A nanobody against an archaeal PIN domain

The surface covered by this nanobody, on an archaeal PIN domain-containing protein, combined helices and neighbouring loops, with hydrophobic side chains lying among charged ones. All structures and binding effects described here were computed, and would need confirming by experiment.

Target sequence: MKYFFDTYALFEIIGRNKNYEKFSNEEIATSTLNLGELYYGLLKNHGKKIAIHWFNKFKNSTIPINENTIRRGMDFKFENRQKKFSFVDCVGYAAARNHSLMFLTGDNEFGGIPGVEFVK

Starting nanobody: EVQLVESGGGLVQPGGSLRLSCAASGRISNVLLMGWYRQAPGKGRELVAGIIVSSGDTGYADSVKGRFTISRDNAKNTLYLQMNSLRPEDTAVYYCAFELGSPGGRRARLYDYWGQGTLVTVSS

Backbone model:
């Protein structure tokens, strides 16, 4: 397990983006918050049946979020408050760092941030 | 090794119809989702329509709902996309993909077969 898939990465792997093909055999790690965002986006864009399908595929692929994860994520959000990072982005980044995972994202705002695998 | 091959793309006028086919070269076990995806110029790839194999349930992107119909031939390992009332915005390369169940792990892996794509151009 090498990568934490943020919500962007989850959509790209589901959408079969060619640039994400190298991750197709990786064991997926994410958070329940990221799955919530994925589910909502799929619910809006493809309907409940598709949203449930992908939620169920990843429901056992989450890593834990605890008090330390939240505080570390919010410290990171504050340190980077000039950027447009969401609450979920920052908590996910902290979860990745706490578990020695690379944070996999296609969000340009993460360019140059330590521990990030940027793929768009 | 199994290969997916798309066909049926081409140039069509707005309001026209096309039928896309995706044929698998061999038997594939443990398919969970069969899907049609598209990538318009300068845009990311998106799911257009999918069939959940275990239930036969389908889902569609809002932009194609009511115009496109996904179906499969259970006997022939063939996936279809009937595209009606085509619009210039439907211009894209269309791909099929079969998503498989994850082998042996506690955490999910994305494991699938993927076609090379067929171009659909909707223009006057």

Residues are numbered sequentially along each chain, without an antibody numbering scheme. Each round mutated the incumbent, the best nanobody so far, and was compared with it.

The first round made L33->Y + D57->E. In CDR1, L33 had rested against target H53 and W54, while D57 in CDR2 formed a salt bridge with target K49. In silico, the pair lowered affinity sharply. No reliable pose emerged, so the contacts could not say which larger side chain was responsible.

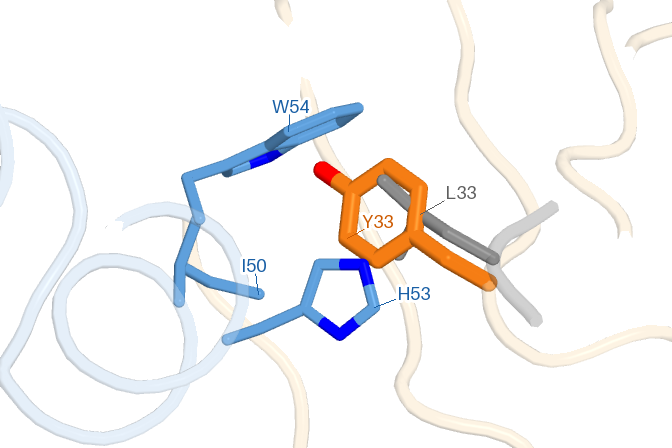
L33->Y near target I50, H53 and W54, with the old side chain gray, the new one orange and target residues blue. The close-ups each come from a single predicted structure, whose polar contacts are dashed; the description keeps to bonds found in a majority of the models.

Round two tried P103->L + R107->P + L110->I in CDR3. P103 had no lasting contact, R107 lay against target M1, E27 and S61, and L110 against I13 and W54. Against the incumbent, the variant likely lost on binding. I110 added target I28 and F58, but P107 kept only E27, a loss that may have outweighed the gain.

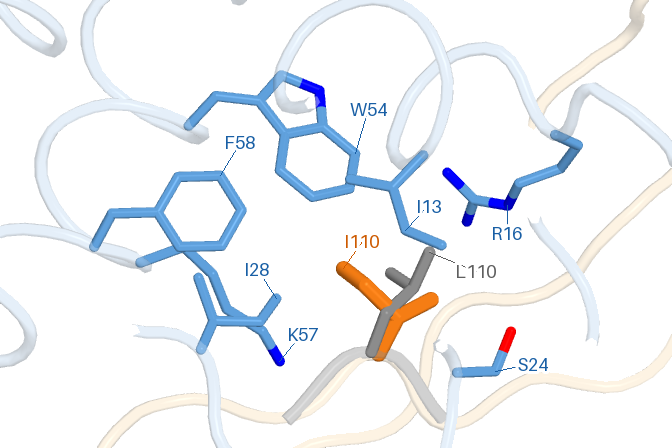
L110->I among target I13, I28, W54 and F58.

Round three combined D57->E + E99->D. D57 paired with target K49; E99, in CDR3, hydrogen-bonded to target H53, touched W54 and formed a salt bridge with K57. The resulting complex was predicted to bind far less tightly. Both replacements preserved these contacts, leaving the drop unexplained.

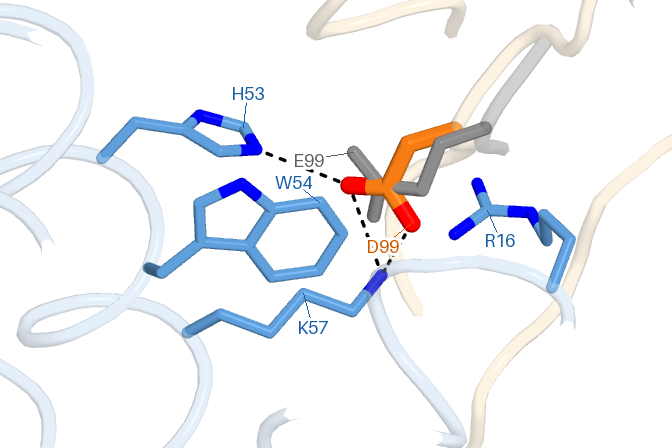
E99->D beside target H53, W54 and K57.

Round four introduced L32->E + L110->I + Y111->R. L32 grazed target H53 and K57, L110 met I13 and W54, and Y111 brushed S24 and N25. In silico, the set raised affinity, and it became the incumbent. E32 and R111 stayed peripheral, while I110 added target I28 and F58 and a backbone hydrogen bond to N25. Branched isoleucine plausibly suited this hydrophobic cluster, although its share was not isolated.

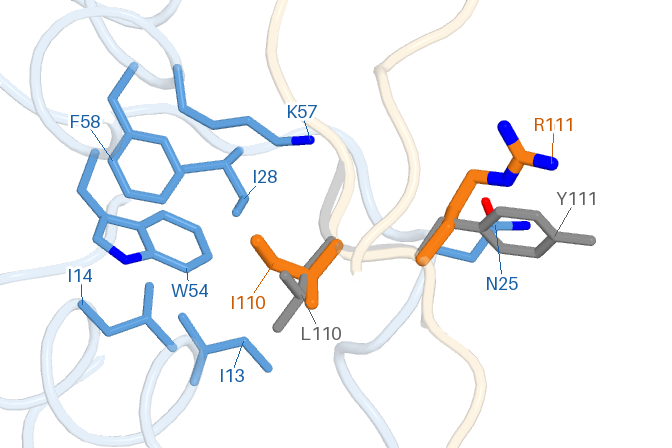
L110->I and Y111->R with target I13, N25, I28, W54 and F58.

Round five made S55->G + R107->T + I110->L. S55 had no persistent partner, R107 touched target M1, E27 and S61 and bonded to the backbone of S61 and T62, and I110 occupied the hydrophobic cluster. The variant was expected to lose to the incumbent. T107 gave up M1 and those bonds, and L110 left I28 and F58; either could have mattered.

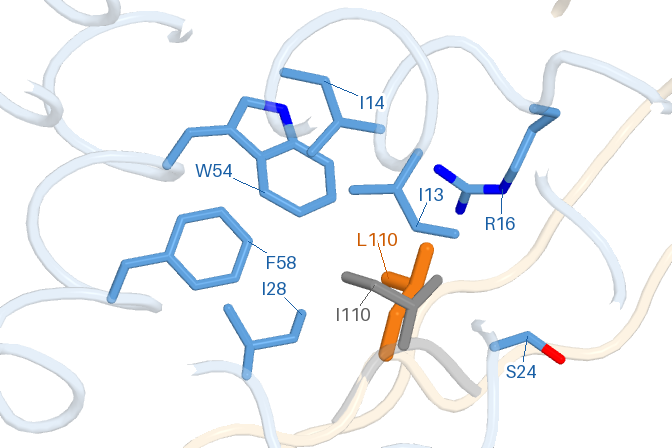
I110->L among target I13, R16, I28, W54 and F58.

Round six tested E32->L + V53->S + I110->L. E32 skimmed target H53 and K57, V53 had no steady partner, and I110 touched I13, I28, W54 and F58. The modelled complex bound less tightly than the incumbent. Positions 32 and 53 showed no contact change, while L110 again traded I28 and F58 for R16, suggesting poorer hydrophobic packing.

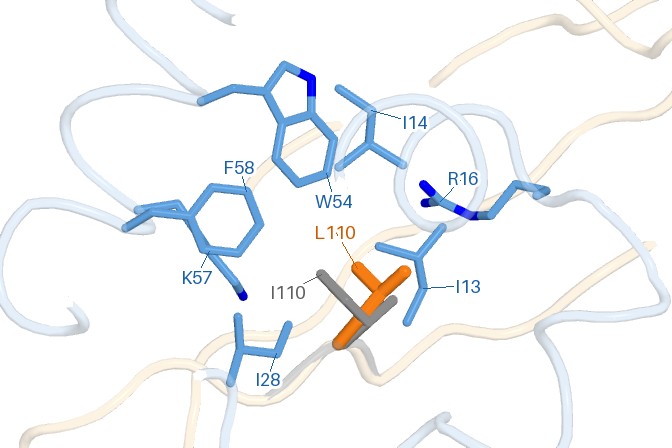
I110->L with target I13, R16, I28, W54 and F58.

Round seven brought G50->R + L100->F + S102->N. G50 in CDR2 was just within reach of target I50; in CDR3, the L100 backbone bonded to target K57, which S102 grazed. Computed affinity fell steeply. N102 hydrogen-bonded to K57 and F100 kept the backbone bond, but binder L33, L47 and I52 each lost contact with a target residue. Bulky R50, now against target I50, may have displaced them.

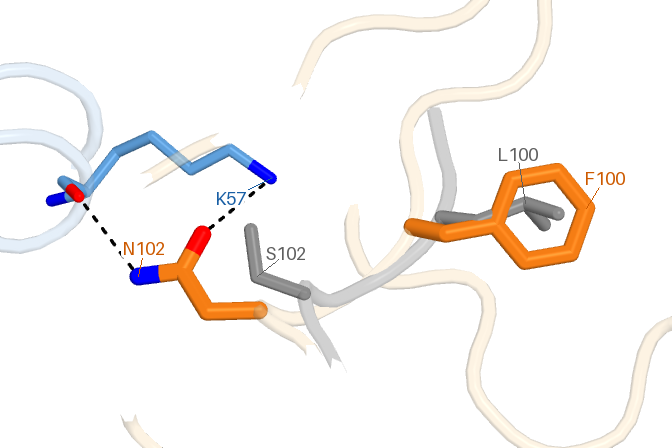
S102->N and L100->F beside target K57.

Round eight made I52->N + G59->Y + D112->Q. I52 lay against target K49 and H53, G59 near H46 and I50, and D112 formed a salt bridge with R16. Against the incumbent, this likely lost by a wide margin. N52 withdrew, Y59 pressed on K49 and I50, and Q112 exchanged the bridge for a bond to the I14 backbone. Binder L33 and I110 both lost target W54, suggesting a broadly disturbed fit.

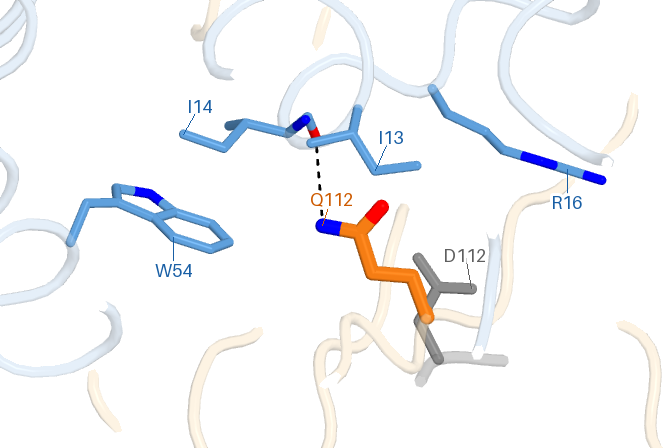
D112->Q near target I14, R16 and W54.

Round nine paired S102->N + R107->F. S102 had only brushed target K57, while R107 covered M1, E27 and S61. The complex was predicted to bind more tightly, and both mutations were kept. N102 hydrogen-bonded to the side chain and backbone of K57, F107 covered the same patch as arginine, and binder R106 reached the backbone of target N60 and T62. The ring may have helped seat CDR3 against these loops.

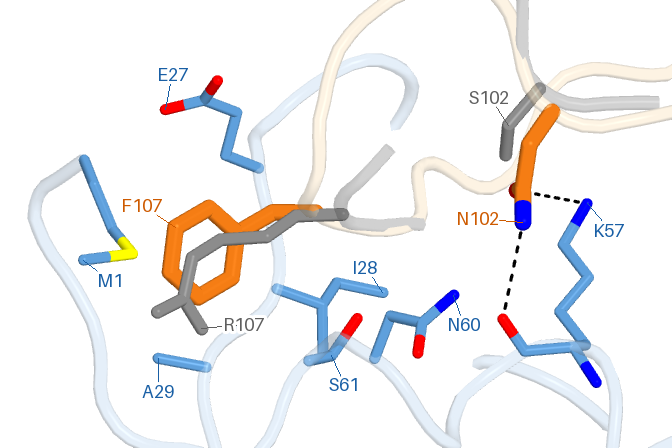
R107->F and S102->N with target M1, E27, K57 and S61.

Round ten tried I52->V + D57->V. I52 touched target H53, and D57 paired with K49. In silico, affinity declined. Both valines kept their neighbours, but the salt bridge vanished and framework W114 shifted from target R16 to E21. A nonpolar branch may have been a poor companion for the lysine.

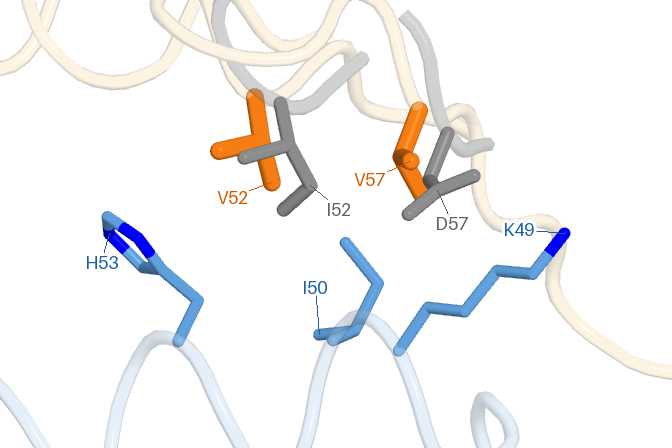
I52->V and D57->V near target K49, I50 and H53.

Round eleven made the reversions N102->S + I110->L. N102 had bonded to target K57, and I110 filled the hydrophobic cluster. The variant likely tied with the incumbent, which stayed. S102 lost the bonds, but this time L110 retained I28 and F58 and added I14 and K57, while binder E32 paired with K57. Leucine thus seemed tolerable when it filled the cluster.

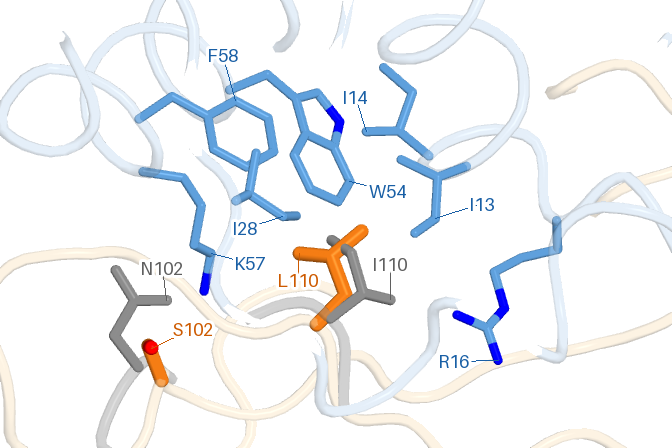
I110->L and N102->S with target I14, I28, W54, K57 and F58.

Round twelve tested E99->P + R106->E. E99 engaged target H53, W54 and K57, and R106 bonded to the backbone of N60 and T62. The computed complex bound less tightly. P99 kept only W54, and E106, a poor partner for backbone carbonyls, lost its bonds. A new bridge from binder E32 to target K57 apparently did not compensate.

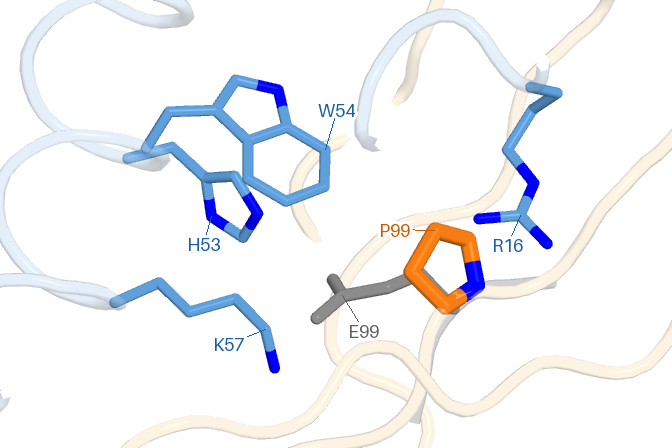
E99->P beside target H53, W54 and K57.

Round thirteen made G101->A + F107->G. G101 lay at the fringe of target K57, and F107 covered M1, E27 and S61. Predicted affinity dropped. A101 stayed marginal, G107 left the patch nearly bare, and binder R106 and R109 lost links to target T62 and E27, consistent with a bulky residue anchoring the loop.

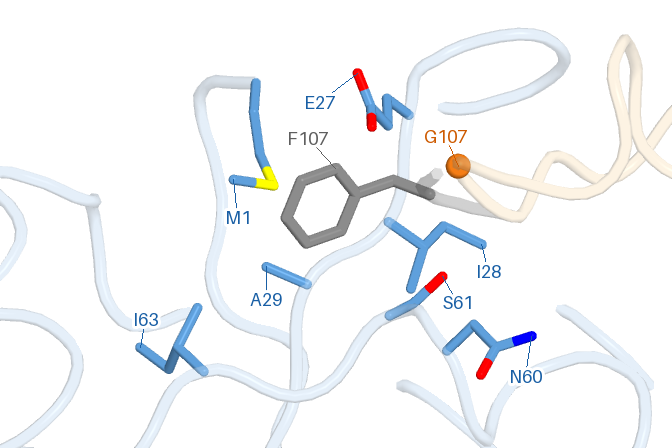
F107->G over target M1, E27 and S61.

Round fourteen combined E32->V + D57->N. E32 skimmed target H53, and D57 paired with K49. The prediction was a tie, and the incumbent stood. V32 settled against H53, while N57 touched K49 without a salt bridge. Either a small polar group sufficed there or the valine offset the loss.

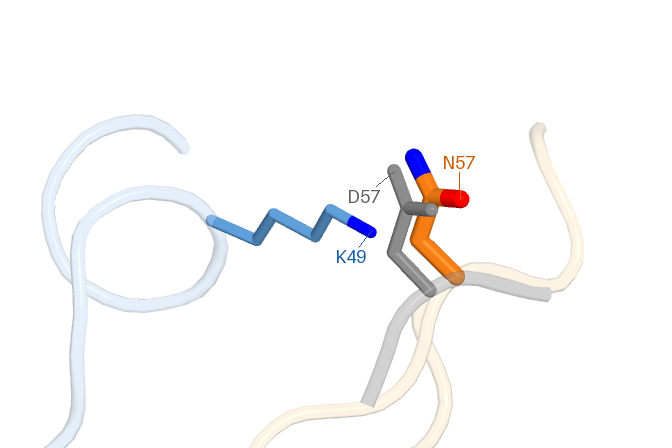
D57->N beside target K49.

Round fifteen tried L33->I + F107->S + D112->G. L33 touched target H53 and W54, F107 covered M1, E27 and S61, and D112 paired with R16. The complex was expected to bind less tightly. I33 lost W54, S107 made only glancing contact, G112 lost the bridge, and binder R106 released target N60 and T62. The losses probably accumulated.

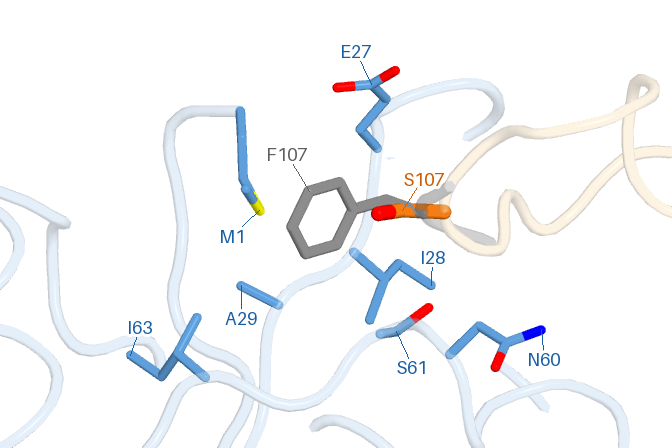
F107->S near target M1, E27, N60 and S61.

Round sixteen introduced E99->Y + N102->D. E99 engaged target H53 and W54 and bridged to K57, to which N102 hydrogen-bonded. In silico, the pair raised affinity and was carried forward. Y99 lay against I14 and W54 and bonded to the I14 backbone, while D102 took over the K57 salt bridge. Moving the charge plausibly freed position 99 for aromatic packing.

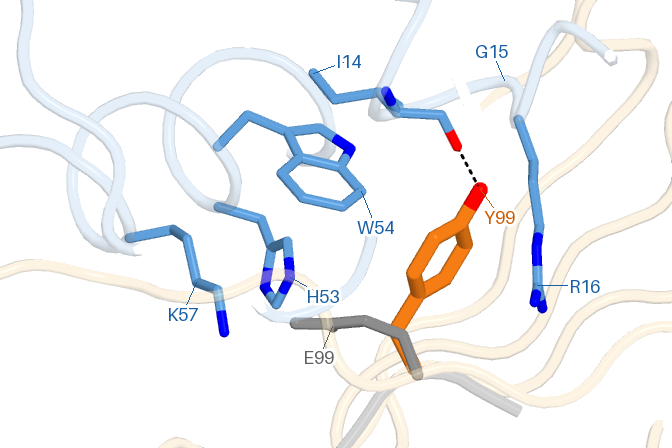
E99->Y among target I14, H53, W54 and K57.

Round seventeen made A108->S + R109->K + R111->K. A108 touched target K57 and F58 and bonded through its backbone to I28 and S61; R109 engaged N25, E27 and K57; R111 grazed N25. The variant likely tied, leaving the incumbent in place. S108 added hydrogen bonds to K57 and S61, but both lysines lost N25 and binder D102 lost its bridge, perhaps cancelling the gain.

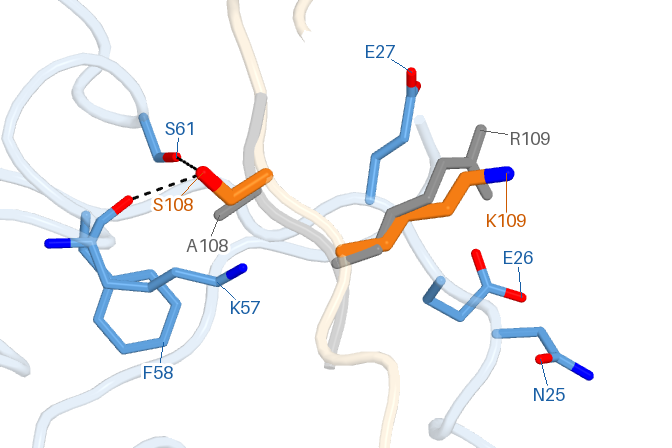
A108->S and R109->K with target N25, E27, K57, F58 and S61.

The best design was that of round sixteen, carrying L32->E + E99->Y + S102->D + R107->F + L110->I + Y111->R. It had a confidently modelled interface and was predicted to bind far better than the start.

Final nanobody: EVQLVESGGGLVQPGGSLRLSCAASGRISNVELMGWYRQAPGKGRELVAGIIVSSGDTGYADSVKGRFTISRDNAKNTLYLQMNSLRPEDTAVYYCAFYLGDPGGRFARIRDYWGQGTLVTVSS

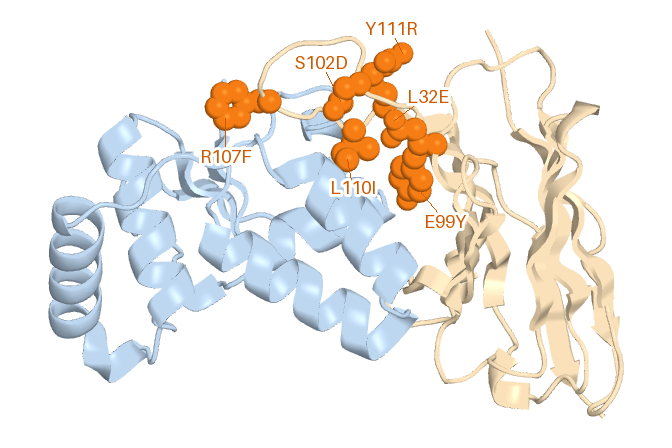
The final complex, target pale blue and binder pale orange, with side chains that differ from the start as orange spheres.

The predictions favored an interface carried largely by CDR3, though every mutation was judged in combination. Target I13, I28, W54 and F58 called for an aliphatic residue at binder position 110, most consistently isoleucine. Tyrosine suited position 99, against target I14 and W54, when aspartate at 102 met K57. Position 107 favored phenylalanine over the patch around target M1, E27 and S61, beside a small residue at 108 bonding through its backbone. Elsewhere, the favored designs kept L33 on target H53 and W54, I52 and a short polar residue at 57 beside K49, and D112 opposite R16.

The models disfavored variants with small residues or proline at 107, aspartate or proline at 99, glutamate or valine at 57, bulk replacing glycine at 50 or 59, or no acid at 112.